# Refining a minibinder against PemK

The target is the growth inhibitor PemK from Rhizobiaceae.

Target sequence: MIRIERGSIYTVTAKGAYTGKPRPAIVLQTADLRLESIIVLPLTTDSVEESIVRVGIPPSASNGLRILSYAMCDKISTVPVANLKEKIGRIDDLELKKIEAALLTVLGFSD

Starting binder sequence: MSKEFTEEELRRGIEDARERLIRGLETGKRNPIAIRWARIVIAQYERSGNEEFEPEIAELRELLRRLLA

All structures and binding effects here are predicted by computation, not measured in a laboratory.

## Design 1: Lys4 and Glu20

Problem: Are lysine in place of the binder's Glu4 and glutamate in place of its Arg20 predicted to enhance binding?

Solution: Yes, they are, and this design becomes the current lead. In helix 1, Arg20 has no stable contact, whereas Glu20 brushes the target's Lys98, plausibly a better charge match. Loop position 4 loses a faint contact with target Lys97, and binder Glu9 loses its salt bridge to that lysine. Neither replacement can be credited alone.

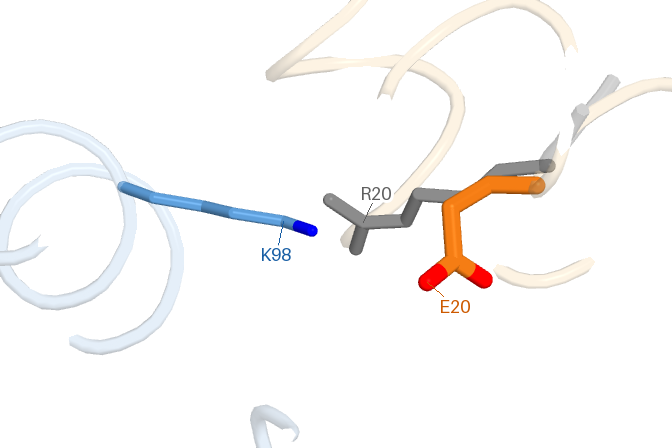
Glutamate in place of Arg20 near Lys98, with the old side chain gray, the new one orange and target residues blue. Throughout, dashed lines are the polar contacts of just the one model drawn; some don't hold up in repeat predictions, and the text doesn't count them.

## Design 2: Glu16 and His39

Problem: Would glutamate in place of Asp16 and histidine in place of Arg39 improve the current lead?

Solution: Probably not; it looks far worse. Glu16 in helix 1 gains packing and a salt bridge with target Lys98. In helix 2, however, both position 39 and Arg36 lose their salt bridges to target Asp111. Histidine, shorter and mostly uncharged, seems a poor partner for that acid.

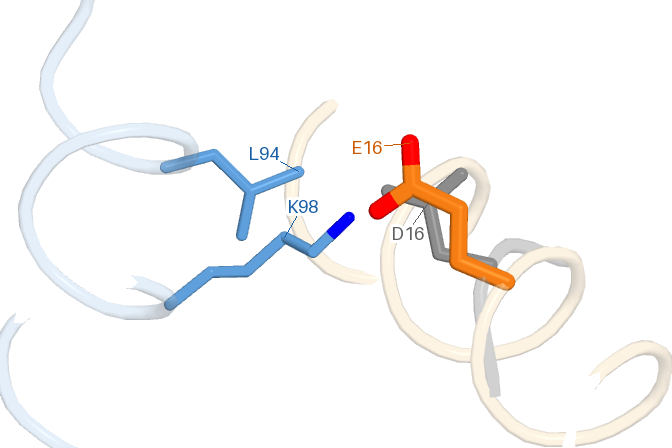
Glutamate in place of Asp16, with target Leu94 and Lys98.

## Design 3: Asn29 and Ala33

Problem: Is predicted binding lost with asparagine in place of Lys29 and alanine in place of Ile33?

Solution: Yes, it declines. Neutral Asn29 gives up the loop's salt bridge to target Glu50. Ala33 in helix 2 still touches target Ala102 and Thr105 but no longer reaches Val53. Either loss could contribute.

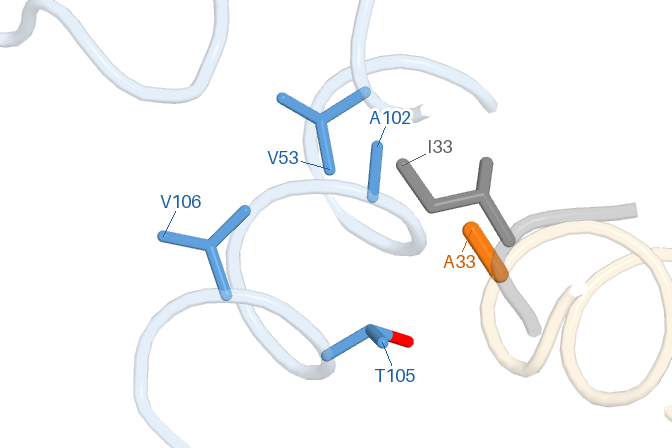
Alanine in place of Ile33, with target Val53, Ala102, Thr105 and Val106.

## Design 4: Glu3 and Gln36

Problem: Do glutamate in place of Lys3 and glutamine in place of Arg36 make a better binder?

Solution: No, a worse one is predicted. Arg36 in helix 2 packs against target Ala101 and Leu104, hydrogen-bonds to Thr105 and the Phe109 backbone, and pairs with Asp111. Shorter, neutral glutamine touches only Ser110, probably the main cost. Loop position 3 also loses its salt bridge to target Asp93. At target Lys97, binder Glu9 regains its bridge while Trp37 loses its packing.

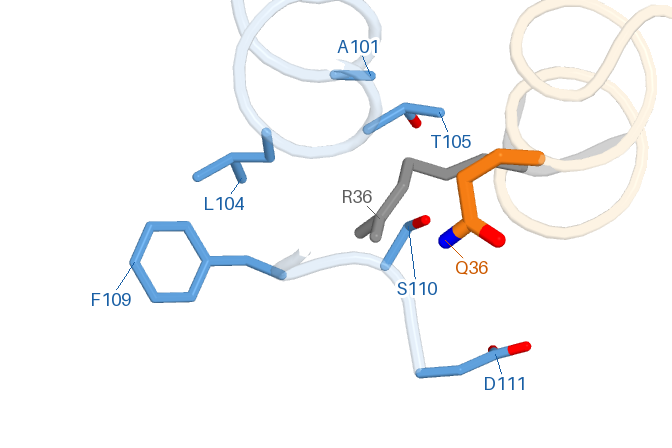
Glutamine in place of Arg36, with target Ala101, Leu104, Thr105, Phe109, Ser110 and Asp111.

## Design 5: Ala9 and Lys39

Problem: How do alanine in place of Glu9 and lysine in place of Arg39 compare with the current lead?

Solution: They probably underperform it badly, and the binder cannot be placed reliably. In the lead, Glu9 of helix 1 rests on target Leu94 and Arg39 pairs with target Asp111. Alanine offers less surface and lysine lacks arginine's forked tip, but the blame cannot be divided.

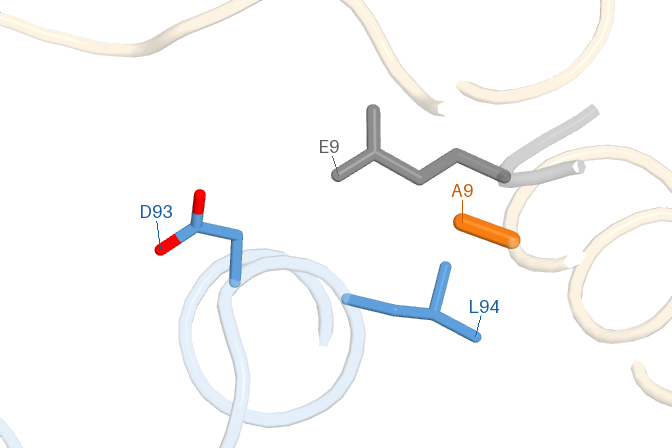
Alanine in place of Glu9, with target Asp93 and Leu94.

## Design 6: Met5 and Leu13

Problem: Are methionine in place of Phe5 and leucine in place of Gly13 predicted to enhance binding?

Solution: No, they are expected to reduce it sharply. Phe5 in the opening loop lies against target Leu94 and Lys97, which methionine only grazes. Leu13 in helix 1 packs against Leu94 while binder Trp37 loses that contact, suggesting crowding where glycine leaves room.

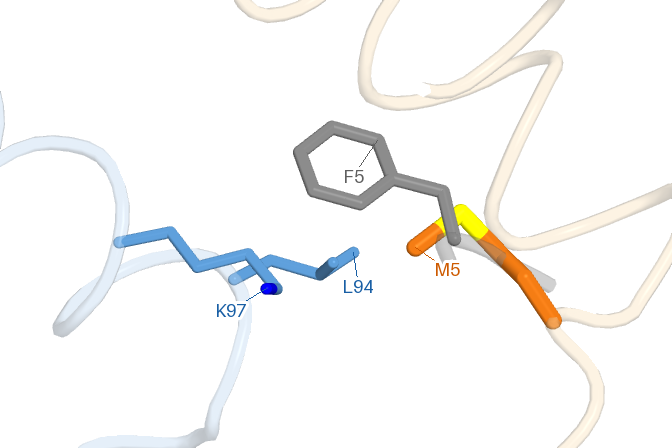
Methionine in place of Phe5, with target Leu94 and Lys97.

## Design 7: Tyr9 and Ile36

Problem: Would tyrosine in place of Glu9 and isoleucine in place of Arg36 make the binder better?

Solution: Probably not; it looks far worse, with no dependable bound position. Isoleucine's side chain cannot supply Arg36's hydrogen bonds or its salt bridge to target Asp111. A bulky ring beside target Leu94 may add to the damage.

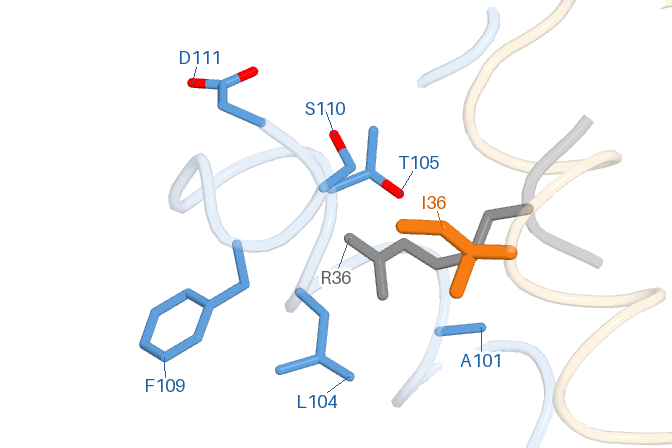
Isoleucine in place of Arg36, with target Ala101, Leu104, Thr105, Phe109, Ser110 and Asp111.

## Design 8: Ser1 and Asp20

Problem: Is predicted binding lost with serine in place of Met1 and aspartate in place of Glu20?

Solution: No, it improves, making this design the current lead. Where Glu20 only brushes target Lys98, the shorter aspartate forms a salt bridge. That is the likelier source of the gain, since position 1 has no lasting contact before or after.

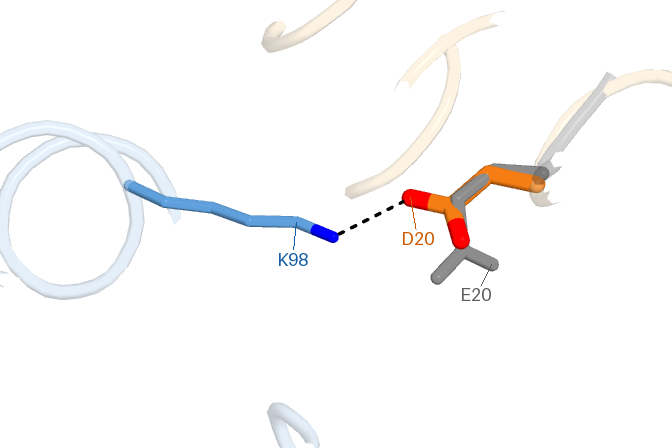
Aspartate in place of Glu20, with target Lys98.

## Design 9: Lys5 and Val33

Problem: Do lysine in place of Phe5 and valine in place of Ile33 make a better binder?

Solution: No, the prediction is a worse one. Lys5 loses the ring's packing on target Leu94 and Lys97, where a positive charge seems ill suited, and binder Glu9 also leaves Leu94. Val33 keeps target Ala102 and Thr105 but loses Val53.

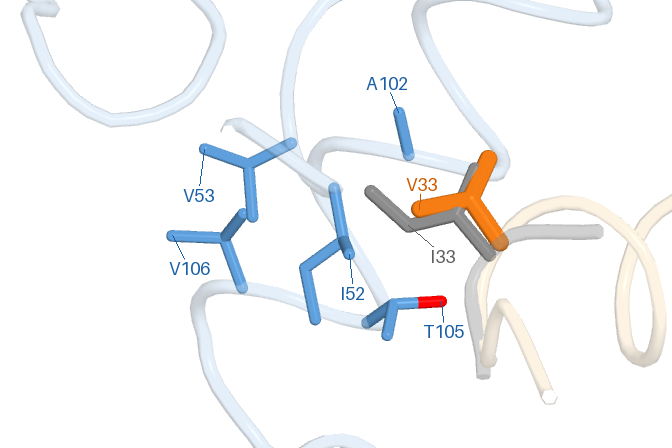
Valine in place of Ile33, with target Ile52, Val53, Ala102, Thr105 and Val106.

## Design 10: Glu3 and Ala19

Problem: How do glutamate in place of Lys3 and alanine in place of Glu19 compare with the current lead?

Solution: They probably match it, so the lead stays. Neither position holds a steady contact here, and binder Glu9 regains its bridge to target Lys97 without evident benefit. This tolerance of Glu3 points to Gln36 as the trouble in design 4.

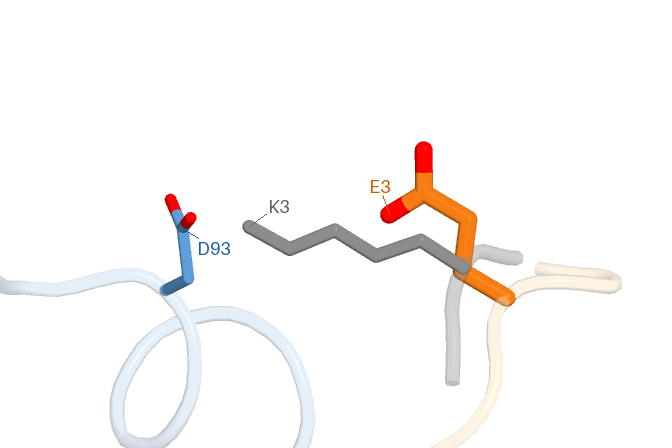
Glutamate in place of Lys3, with target Asp93.

## Design 11: Ala15 and Val33

Problem: Are alanine in place of Glu15 and valine in place of Ile33 predicted to enhance binding?

Solution: Yes, and this design becomes the current lead. The contacts do not explain why: position 15 in helix 1 stays clear of the target, and Val33 again loses target Val53. That contact appears dispensable, which implicates Lys5 in design 9.

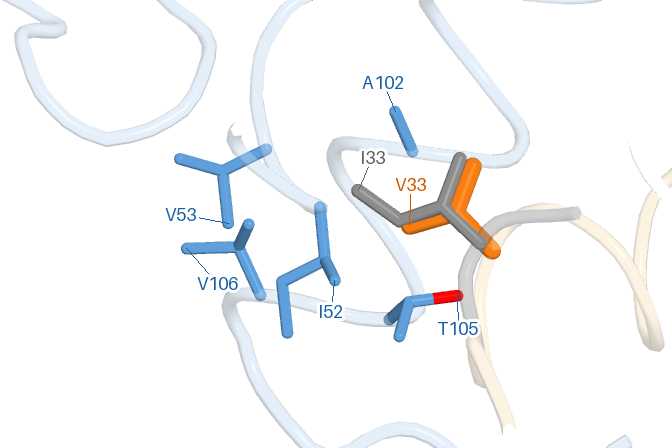
Valine in place of Ile33, with target Ile52, Val53, Ala102, Thr105 and Val106.

## Design 12: Leu5 and Asp9

Problem: Would leucine in place of Phe5 and aspartate in place of Glu9 make the binder better?

Solution: Probably not; it looks worse. Leu5 keeps target Leu94 and adds Lys97, and binder Ile40 picks up target Ala101. The shorter Asp9, however, scarcely reaches Leu94. Losing that packing, or the aromatic ring, may outweigh the gains.

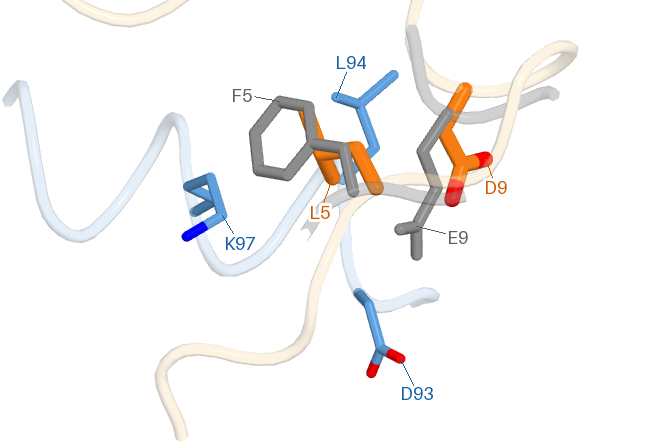
Leucine in place of Phe5 and aspartate in place of Glu9, with target Asp93, Leu94 and Lys97.

## Design 13: Ala7 and Asp54

Problem: Is predicted binding lost with alanine in place of Glu7 and aspartate in place of Glu54?

Solution: No, it is preserved, and the lead stays. These positions, in helices 1 and 3, do not engage the target before or after.

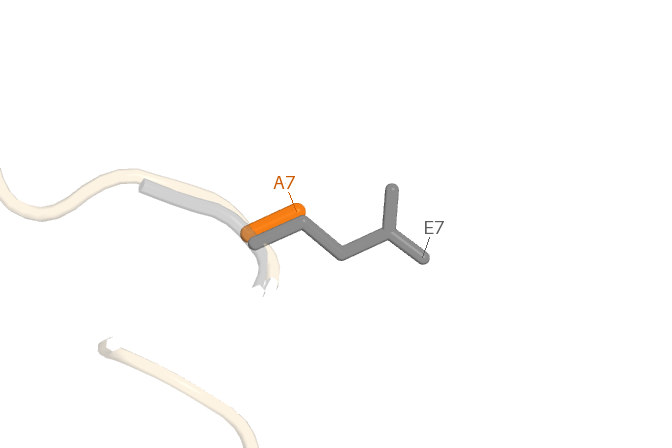
Alanine in place of Glu7, with no target residue close enough to draw.

## Design 14: Arg27 and Tyr29

Problem: Do arginine in place of Thr27 and tyrosine in place of Lys29 make a better binder?

Solution: No, it is predicted to be much the same. Position 27, ending helix 1, remains unengaged. Lys29 has no stable partner in this lead, and Tyr29's new packing on target Ile52 apparently adds little.

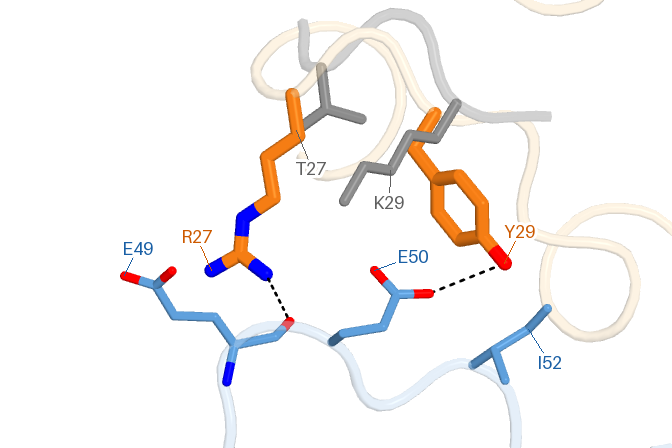
Arginine in place of Thr27 and tyrosine in place of Lys29, with target Glu49, Glu50 and Ile52.

## Design 15: Pro4 and Arg27

Problem: How do proline in place of Lys4 and arginine in place of Thr27 compare with the current lead?

Solution: They probably match it, and neither is kept. Position 4 stays off the target. Arg27 now forms a salt bridge with target Glu49, perhaps too exposed to water to count for much.

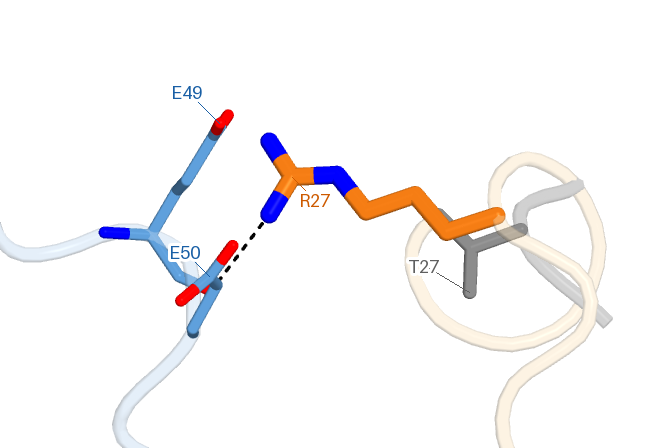
Arginine in place of Thr27, with target Glu49 and Glu50.

## Design 16: Arg9 and Tyr29

Problem: Are arginine in place of Glu9 and tyrosine in place of Lys29 predicted to enhance binding?

Solution: No, they are expected to reduce it greatly. Arg9 turns a like-charge encounter with target Asp93 into a salt bridge but abandons Leu94. Tyr29 touches target Ile52 as in design 14, where it is tolerated, so Arg9 is the likely cause despite its attractive charge.

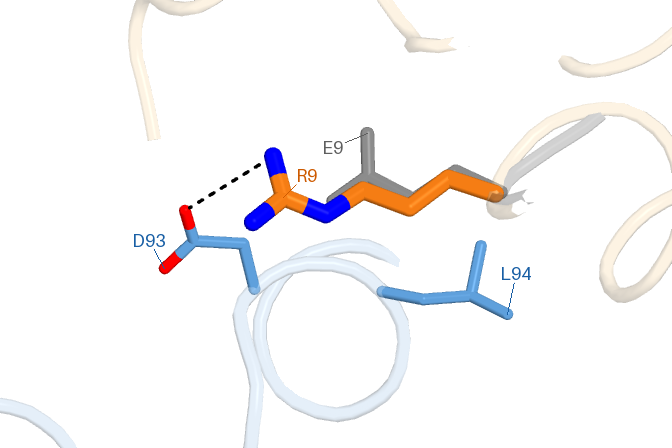
Arginine in place of Glu9, with target Asp93 and Leu94.

## Design 17: Phe9 and Gln32

Problem: Would phenylalanine in place of Glu9 and glutamine in place of Pro32 make the binder better?

Solution: Probably not; it looks far worse, and its placement is uncertain. In the lead, Pro32 starts helix 2 against target Ile52 and Thr105. Flexible, polar glutamine may spoil that fit, or Phe9 may sit poorly beside target Leu94.

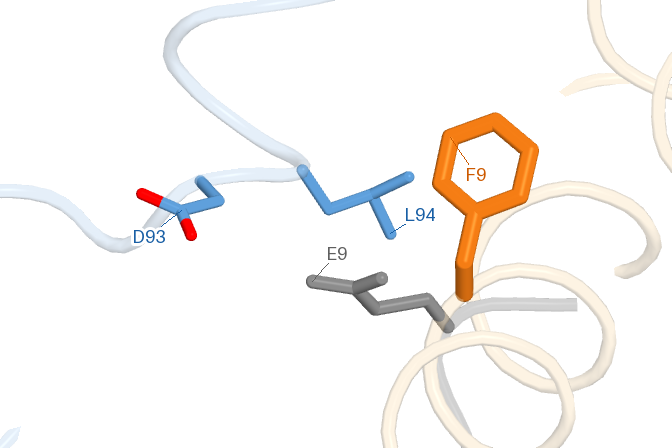
Phenylalanine in place of Glu9, laid onto the earlier design's pose, with target Asp93 and Leu94.

## Design 18: Glu20 and Lys23

Problem: Is predicted binding lost with glutamate in place of Asp20 and lysine in place of Arg23?

Solution: Yes, it declines steeply. Glu20 loses the salt bridge to target Lys98, consistent with design 8 in favoring the shorter acid. Position 23 in helix 1 has no steady contact either way, though an indirect effect remains possible.

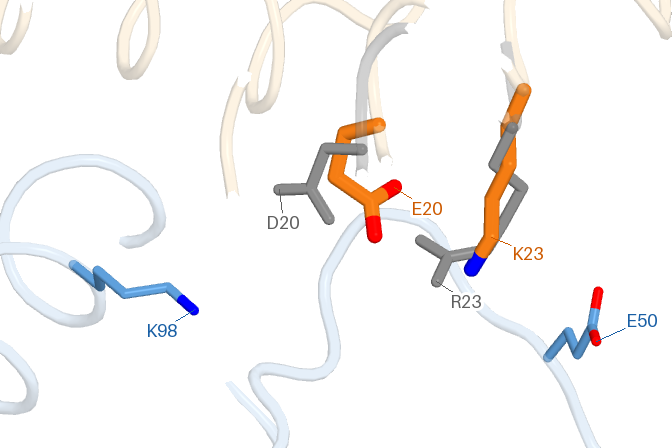
Glutamate in place of Asp20 and lysine in place of Arg23, with target Glu50 and Lys98.

## The final design

The best overall is design 11, predicted to bind far better than the start, with a confidently modelled interface. It carries Ser1, Lys4, Ala15, Asp20 and Val33.

Final binder sequence: SSKKFTEEELRRGIADAREDLIRGLETGKRNPVAIRWARIVIAQYERSGNEEFEPEIAELRELLRRLLA

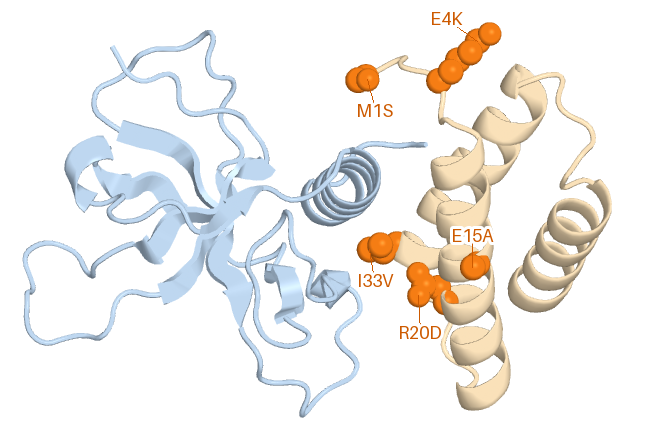
The final complex, with the target pale blue, the binder pale orange and side chains that differ from the start as orange spheres.

## What PemK wants from a binder

Because replacements come in pairs, single-position preferences are inferences. The predictions favor Arg36 on the binder, reaching across target Ala101 and Leu104 to bond with Thr105, the Phe109 backbone and Asp111, with Arg39 also pairing with Asp111. They favor aspartates at binder positions 16 and 20, facing target Lys98.

Around target Leu94, the favored binder residues are aromatic Phe5 and Trp37, Glu9 despite its nearness to target Asp93, and probably a small Gly13. Binder Arg12 also packs there and pairs with target Asp92. Compact, nonpolar Pro32 and Val33 cover target Thr105, with Ile52 and Ala102 alongside.

The predictions discourage replacing Phe5, Glu9, Arg36 or Arg39, since every design that does so fares worse. Extra contacts from binder positions 27 and 29 bring no clear predicted gain, and a new salt bridge does not appear to repay lost packing on target Leu94.